Side-chain swaps in a nanobody against UPF0102 protein A3J85_06385

The target was UPF0102 protein A3J85_06385 from Desulfobacteraceae, or possibly one domain of it. Its site comprised a helical face and the neighbouring strands and loops.

Target sequence: MPDDRKFLGREGESAALEFLQTHGFKILETNFRTRAAEIDMIAKDHETLCFIEVKTRRSIKKGLPKESVTPSKQHKIILGASFYLKKHRLLESRIRFDVIEVFEKEGRFEFNLIKNAFQAG

Starting nanobody: QVQLQESGGGLVQPGGSLRLSCAASGLTSDIVAMGWFRQAPGKEREFVAMIVWLGNRTDYADSVKGRFTISRDNGKNTVYLQMDSLKPEDTAVYYCAALLVDDDSLDSDSFKVSWGQGTQVTVSS

Folding the sequences together gives this model.
């Protein structure tokens, strides 16, 4: 095979996208960028607009503390979300900040979706 | 098109307190965050504190955490910086800044930053 490493980071994000779609999320945008932050995925879970951080992990301990998204990173994501909501005139939307952990194991991906991993306020 | 008016600076002894205010006026609907930067003589302007409109989420420079508190008038475009336990190294001109969505949506990674004129804070015996 030309590249067994195709399951690295890029493939993990693609796999997470597919996982979310099969679990009822409607993907609206990937890799939304401002000068202050990049939001990995923006999607709807029913009526809730979700700003989703994708983390690729090899840890045996699933559900590591929310410390894996540092307060500084949370601030940047929240600022990015504020720009997205204002740009798209969605300021009255119900919103949520989620983390999806992607575990790479022997050419397969496993997922842990942490809904409401942190809050803006 | 956004104007920022700072106030509250002055001279204070070490250990003292000051409260800075910054009121935004004009076309304020595009503001997504406001904050404070400072510049001491001969140094580069540095970040102090910021509050994001979404959730009123705050962030601080490490050098001021625990001593400074940024807050916002309830739903208005005025922010305050409460500065406690002031030290001589806090002496600087403090600038209010507002981050705005750029009306030119074709450049989605752009911020527009509006700056105030600055207010002097001097901490000295």
């Amino acid at each position: 095979m030309p590249d067994d490493r195709k399951f690295l980071g890029r493939e993990g994000e693609s796999a997470a996208l597919e996982f979310l779609q099969t679990h009822g999320f409607k993907i609206l945008e990937t890799n939304f960028r401002t000068r202050a932050a990049e939001i990995d995925m923006i999607a709807k879970d029913h009526e809730t607009l979700c700003f989703i951080e994708v983390k690729t992990r090899r840890s045996i301990k699933k559900g590591l503390p929310k410390e894996s998204v540092t307060p500084s990173k949370q601030h940047k994501i929240i600022l990015g979300a504020s720009f997205y909501l204002k740009k798209h005139r969605l300021l009255e939307s119900r919103i949520r900040f989620d983390v999806i952990e992607v575990f790479e194991k022997e050419g397969r991906f496993e997922f842990n979706l942490i809904k409401n991993a942190f809050q803006a306020g | 098109q956004v104007q920022l008016q700072e106030s509250g600076g002055g001279l204070v002894q070490p250990g003292g307190s000051l409260r800075l205010s910054c009121a935004a006026s004009g076309l304020t609907s595009d503001i997504v965050a406001m904050g404070w930067f400072r510049q001491a003589p001969g140094k580069e302007r540095e970040f102090v504190a910021m509050i994001v409109w979404l959730g009123n989420r705050t962030d601080y420079a490490d050098s001021v955490k625990g001593r400074f508190t940024i807050s916002r008038d309830n739903g208005k475009n005025t922010v305050y910086l409460q500065m406690d336990s002031l030290k001589p190294e806090d002496t600087a001109v403090y600038y209010c800044a507002a981050l705005l969505v750029d009306d030119d949506s074709l450049d989605s990674d752009s911020f527009k930053v509006s700056w105030g004129q600055g207010t002097q804070v001097t901490v000295s015996s």

Nothing was measured in an assay, and all structures and effects on binding are a model's predictions. Residues are numbered sequentially along each chain, without an antibody scheme.

At the start, the nanobody's CDR2 lay along the target helix from Q74 to L85, with binder L54 in a mostly hydrophobic patch. CDR1 met target S82, F83 and K86, while CDR3 reached from F83 and K86 across to T34, R35 and A36. Each variant was made from and compared with the baseline, the best design so far.

The first variant combined R57F in CDR2 with D109L in CDR3 and was predicted to weaken binding. Binder R57 had hydrogen-bonded to target Q74 and the Q119 backbone and rested on I78, while binder D109 only grazed target T34 and R35. The variant could not be placed reliably. Phenylalanine cannot replace arginine's hydrogen bonds, but either swap could have caused the loss.

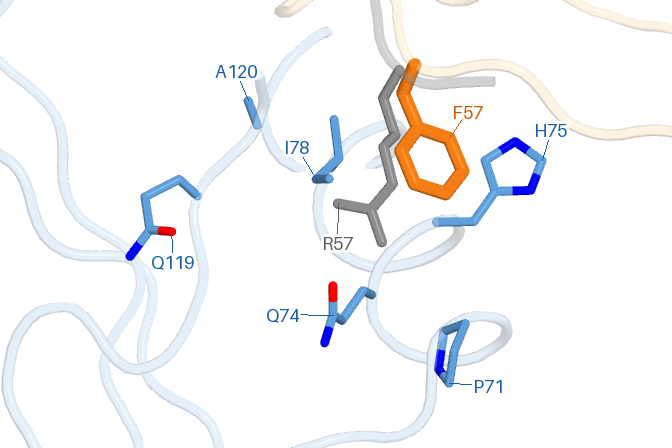
R57F is shown near target Q74, I78 and Q119, with the old side chain gray, the new one orange and target residues blue. The close-ups each come from a single predicted structure, whose polar contacts are dashed; the discussion ignores those that don't recur across predictions.

G55A in CDR2 with V101P in CDR3 gave a large predicted loss. Binder G55 had skimmed target A120 and G121, and binder V101 had packed against target F83 and K86. No dependable binding mode emerged. Both swaps restrict the backbone and may have distorted their loops, though their effects could not be separated.

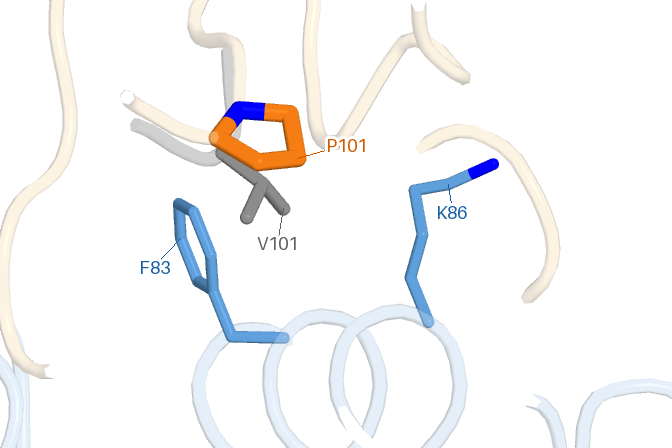
V101P is overlaid on the baseline pose beside target F83 and K86.

R57S in CDR2 with S108T in CDR3 scored far above the starting design and became the baseline. Binder S57 kept the contact with target I78 and exchanged arginine's hydrogen bonds for one to H75. Binder S108 had only brushed target R33 and T34, whereas T108 packed against target F32 and hydrogen-bonded to the R33 backbone. Binder M50 lost its contact with target H75. A short hydroxyl side chain may suit the helix, and threonine's extra methyl may help packing, but neither swap was tested alone.

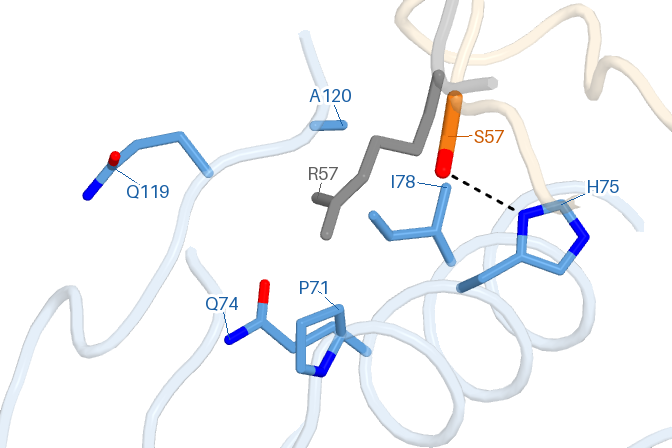
R57S is shown with target Q74, H75, I78 and Q119.

G55S with S57T, both in CDR2, was predicted to destabilize the complex greatly. The structure was too uncertain to tell whether binder T57 kept serine's contacts with target H75 and I78. Threonine retains a hydroxyl, so its added branch, the loss of glycine at 55, or both may have been responsible.

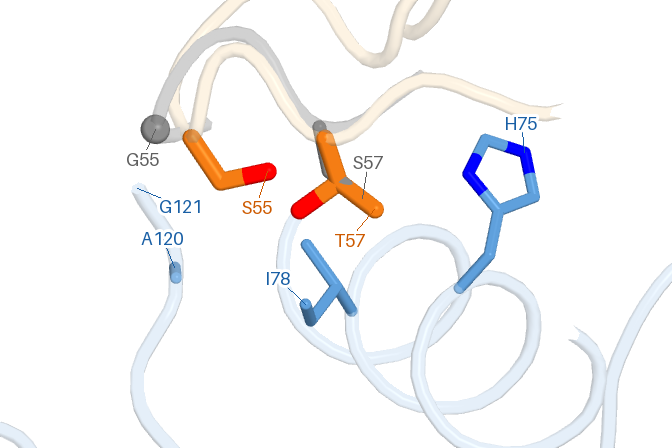
S57T and G55S are overlaid on the baseline pose near target H75, I78, A120 and G121.

G55E alone scored far below the baseline. Glycine's light touch on target A120 and G121 gave way to a complex with no trustworthy arrangement. The CDR2 loop may need glycine's backbone freedom, and a charge could be especially costly beside the hydrophobic patch.

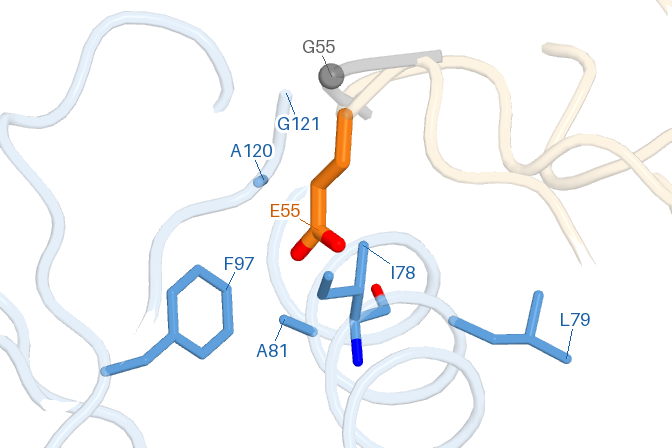
G55E is overlaid on the baseline pose among target I78, F97, A120 and G121.

L106I in CDR3 scored about level with the baseline and was not kept. Leucine had made marginal contact with target K87, and isoleucine made no lasting contact, suggesting that this side chain contributed little.

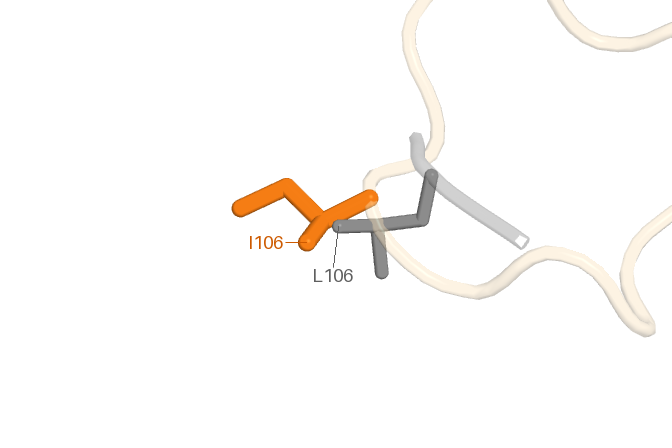
L106I is shown with no target residue close enough to draw.

L54M in CDR2 was predicted to weaken binding sharply. Leucine had nestled among target I78, A81, S82, L85 and I95, and the methionine variant had no reliable pose. Methionine is also hydrophobic but longer and more flexible, so the patch probably depends on shape as well.

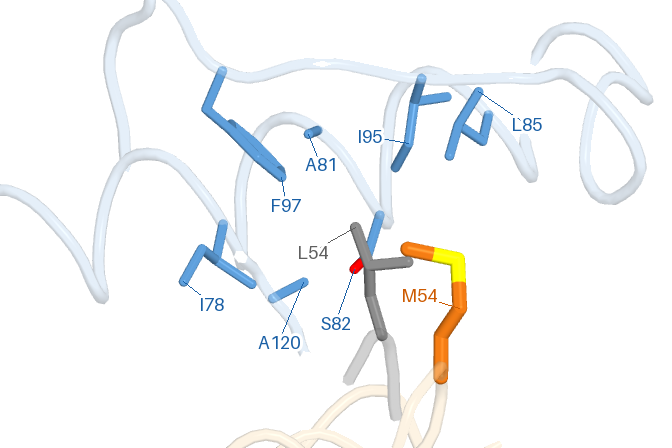
L54M is shown among target I78, A81, S82, L85 and I95.

L54T, at the same position, brought a large predicted loss and could not be placed with confidence. Threonine is shorter and more polar than leucine and would probably underfill the patch. Together, the two swaps suggested a close match to leucine's size and branching.

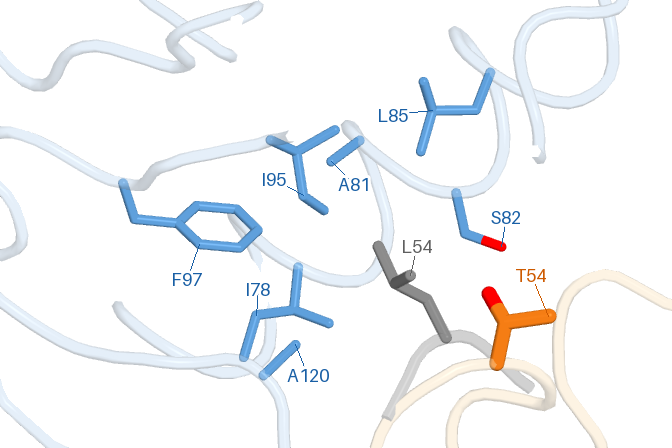
L54T is overlaid on the baseline pose among target I78, A81, L85 and I95.

F111M in CDR3 was predicted to strengthen binding and joined R57S and S108T in the baseline. Like phenylalanine, methionine lay against target R35, A36 and F83, and its backbone hydrogen-bonded to R35. Binder T108 lost its hydrogen bond to the target R33 backbone. These contacts did not explain the gain, though a flexible chain might fit more easily between loop and helix.

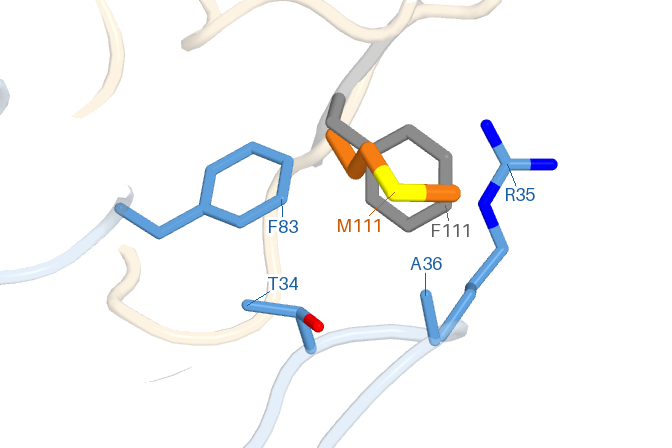
F111M is shown with target T34, R35, A36 and F83.

V32A in CDR1 scored far below the new baseline. Valine had spanned target S82, F83 and K86, but alanine reached only F83. Backbone hydrogen bonds from binder S29 to target K86 and from binder M111 to target R35 disappeared, although binder D30 gained contact with K86. Valine's bulk probably helped seat the surrounding loops.

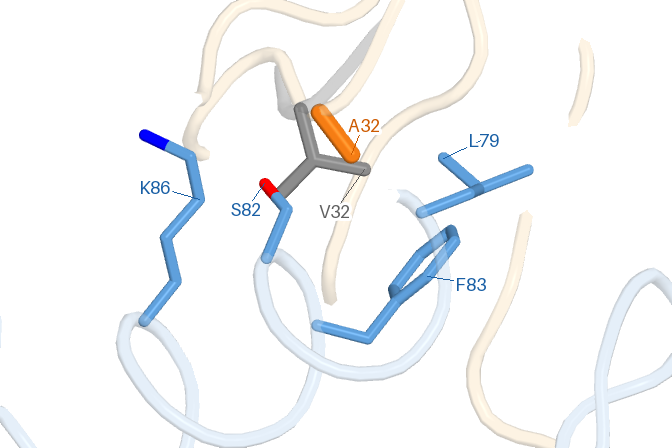
V32A is shown with target L79, S82, F83 and K86.

D109P in CDR3 was predicted to destabilize the complex severely. Aspartate had rested against target R33, and the variant's placement was uncertain. Proline removes a negative charge near target arginines and constrains the backbone close to binder M111, either of which could have mattered.

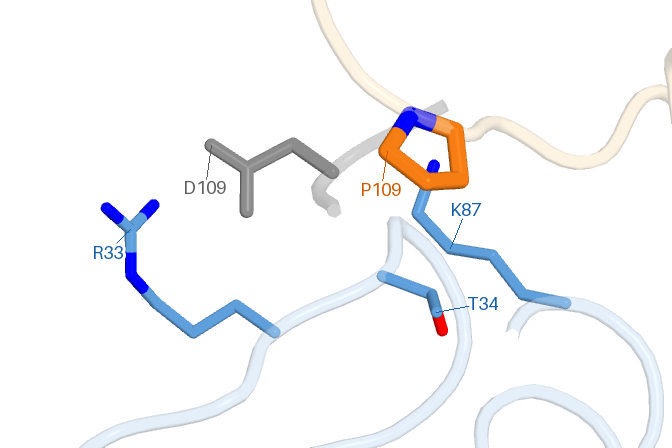
D109P is overlaid on the baseline pose near target R33, T34 and K87.

S110G in CDR3 left predicted binding essentially unchanged and was not carried forward. Neither residue held a steady contact with the target, consistent with a side chain outside the interface.

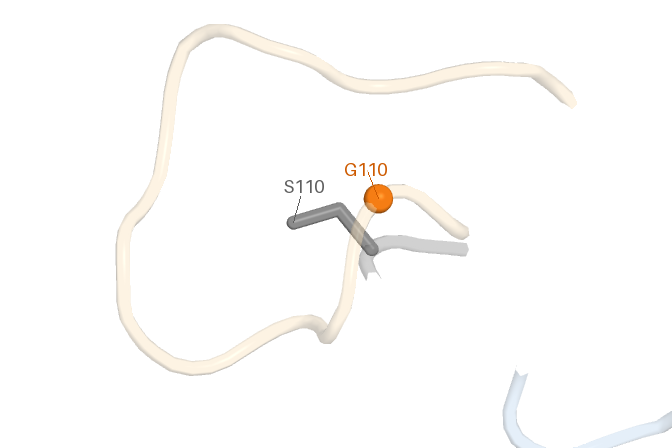
S110G is shown with no target residue within drawing range.

V52I in CDR2 with V113I in CDR3 gave a predicted loss. Binder V52 had touched target H75, I78 and L79, and isoleucine kept I78 and L79 but lost H75. Binder position 113 lost its faint contact with target R35. Extra bulk at 52 may have fitted the helix less well, but the paired swaps left the cause open.

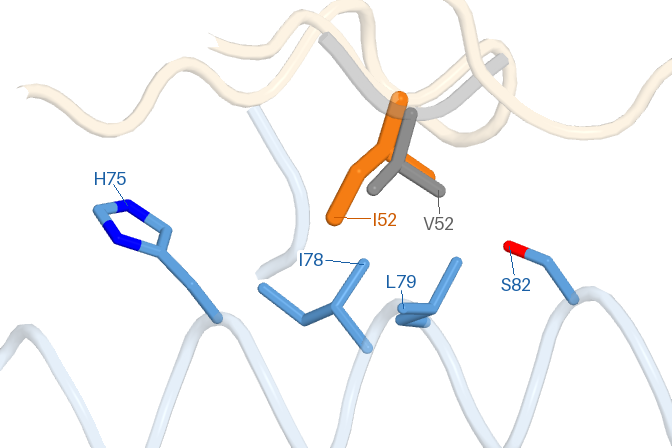
V52I is shown with target H75, I78, L79 and S82.

G55L in CDR2 scored below the baseline. The new leucine packed against target I78, I95 and A120, while neighbouring binder L54 lost target I78, A81 and I95 and picked up L91. The added contacts thus seemed to come at the price of displacing L54. As with G55E, glycine appeared to suit this loop better.

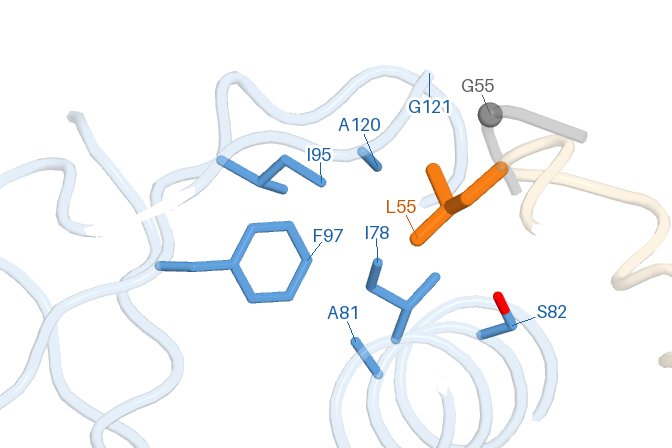
G55L is shown among target I78, A81, I95 and A120.

S29N in CDR1 scored on a par with the baseline and was not adopted. The hydrogen bond to target K86 persisted, as expected for one made by the binder's backbone. Binder D109 gained packing and a salt bridge with target R35, without a net predicted benefit.

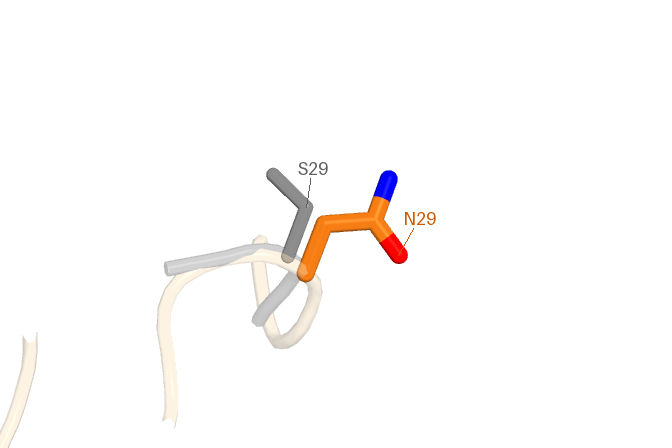
S29N is shown with no target residue near enough to include.

The best design carried R57S, S108T and F111M. It scored far above the start, and its predicted interface was moderately confident.

Final nanobody: QVQLQESGGGLVQPGGSLRLSCAASGLTSDIVAMGWFRQAPGKEREFVAMIVWLGNSTDYADSVKGRFTISRDNGKNTVYLQMDSLKPEDTAVYYCAALLVDDDSLDTDSMKVSWGQGTQVTVSS

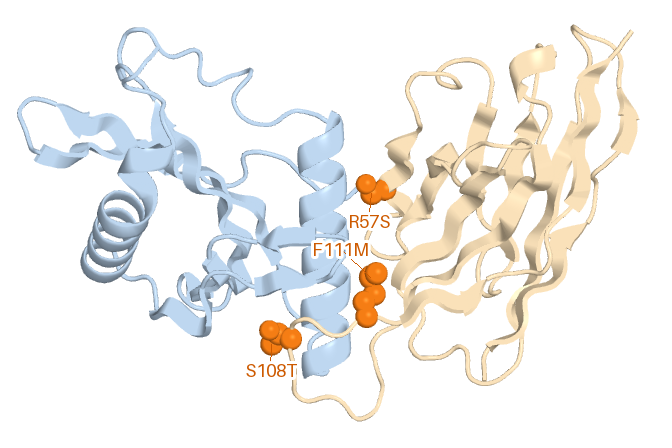
The whole final complex is shown with the target pale blue, the binder pale orange and the side chains changed by R57S, S108T and F111M as orange spheres.

Against this target, the predictions favored closely fitted hydrophobic side chains along the helix: binder L54 in the patch around target I78, A81, L85 and I95, binder V52 on target H75, I78 and L79, and binder V32 and V101 on target F83 and K86. At binder 111 they preferred methionine to phenylalanine against target R35, A36 and F83. At the edges they favored the small hydroxyl residues S57 and T108 as a pair, while binder 29, 106 and 110 tolerated the swaps tried. They argued against reshaping binder L54, shrinking V32, giving G55 a side chain or placing proline at 109.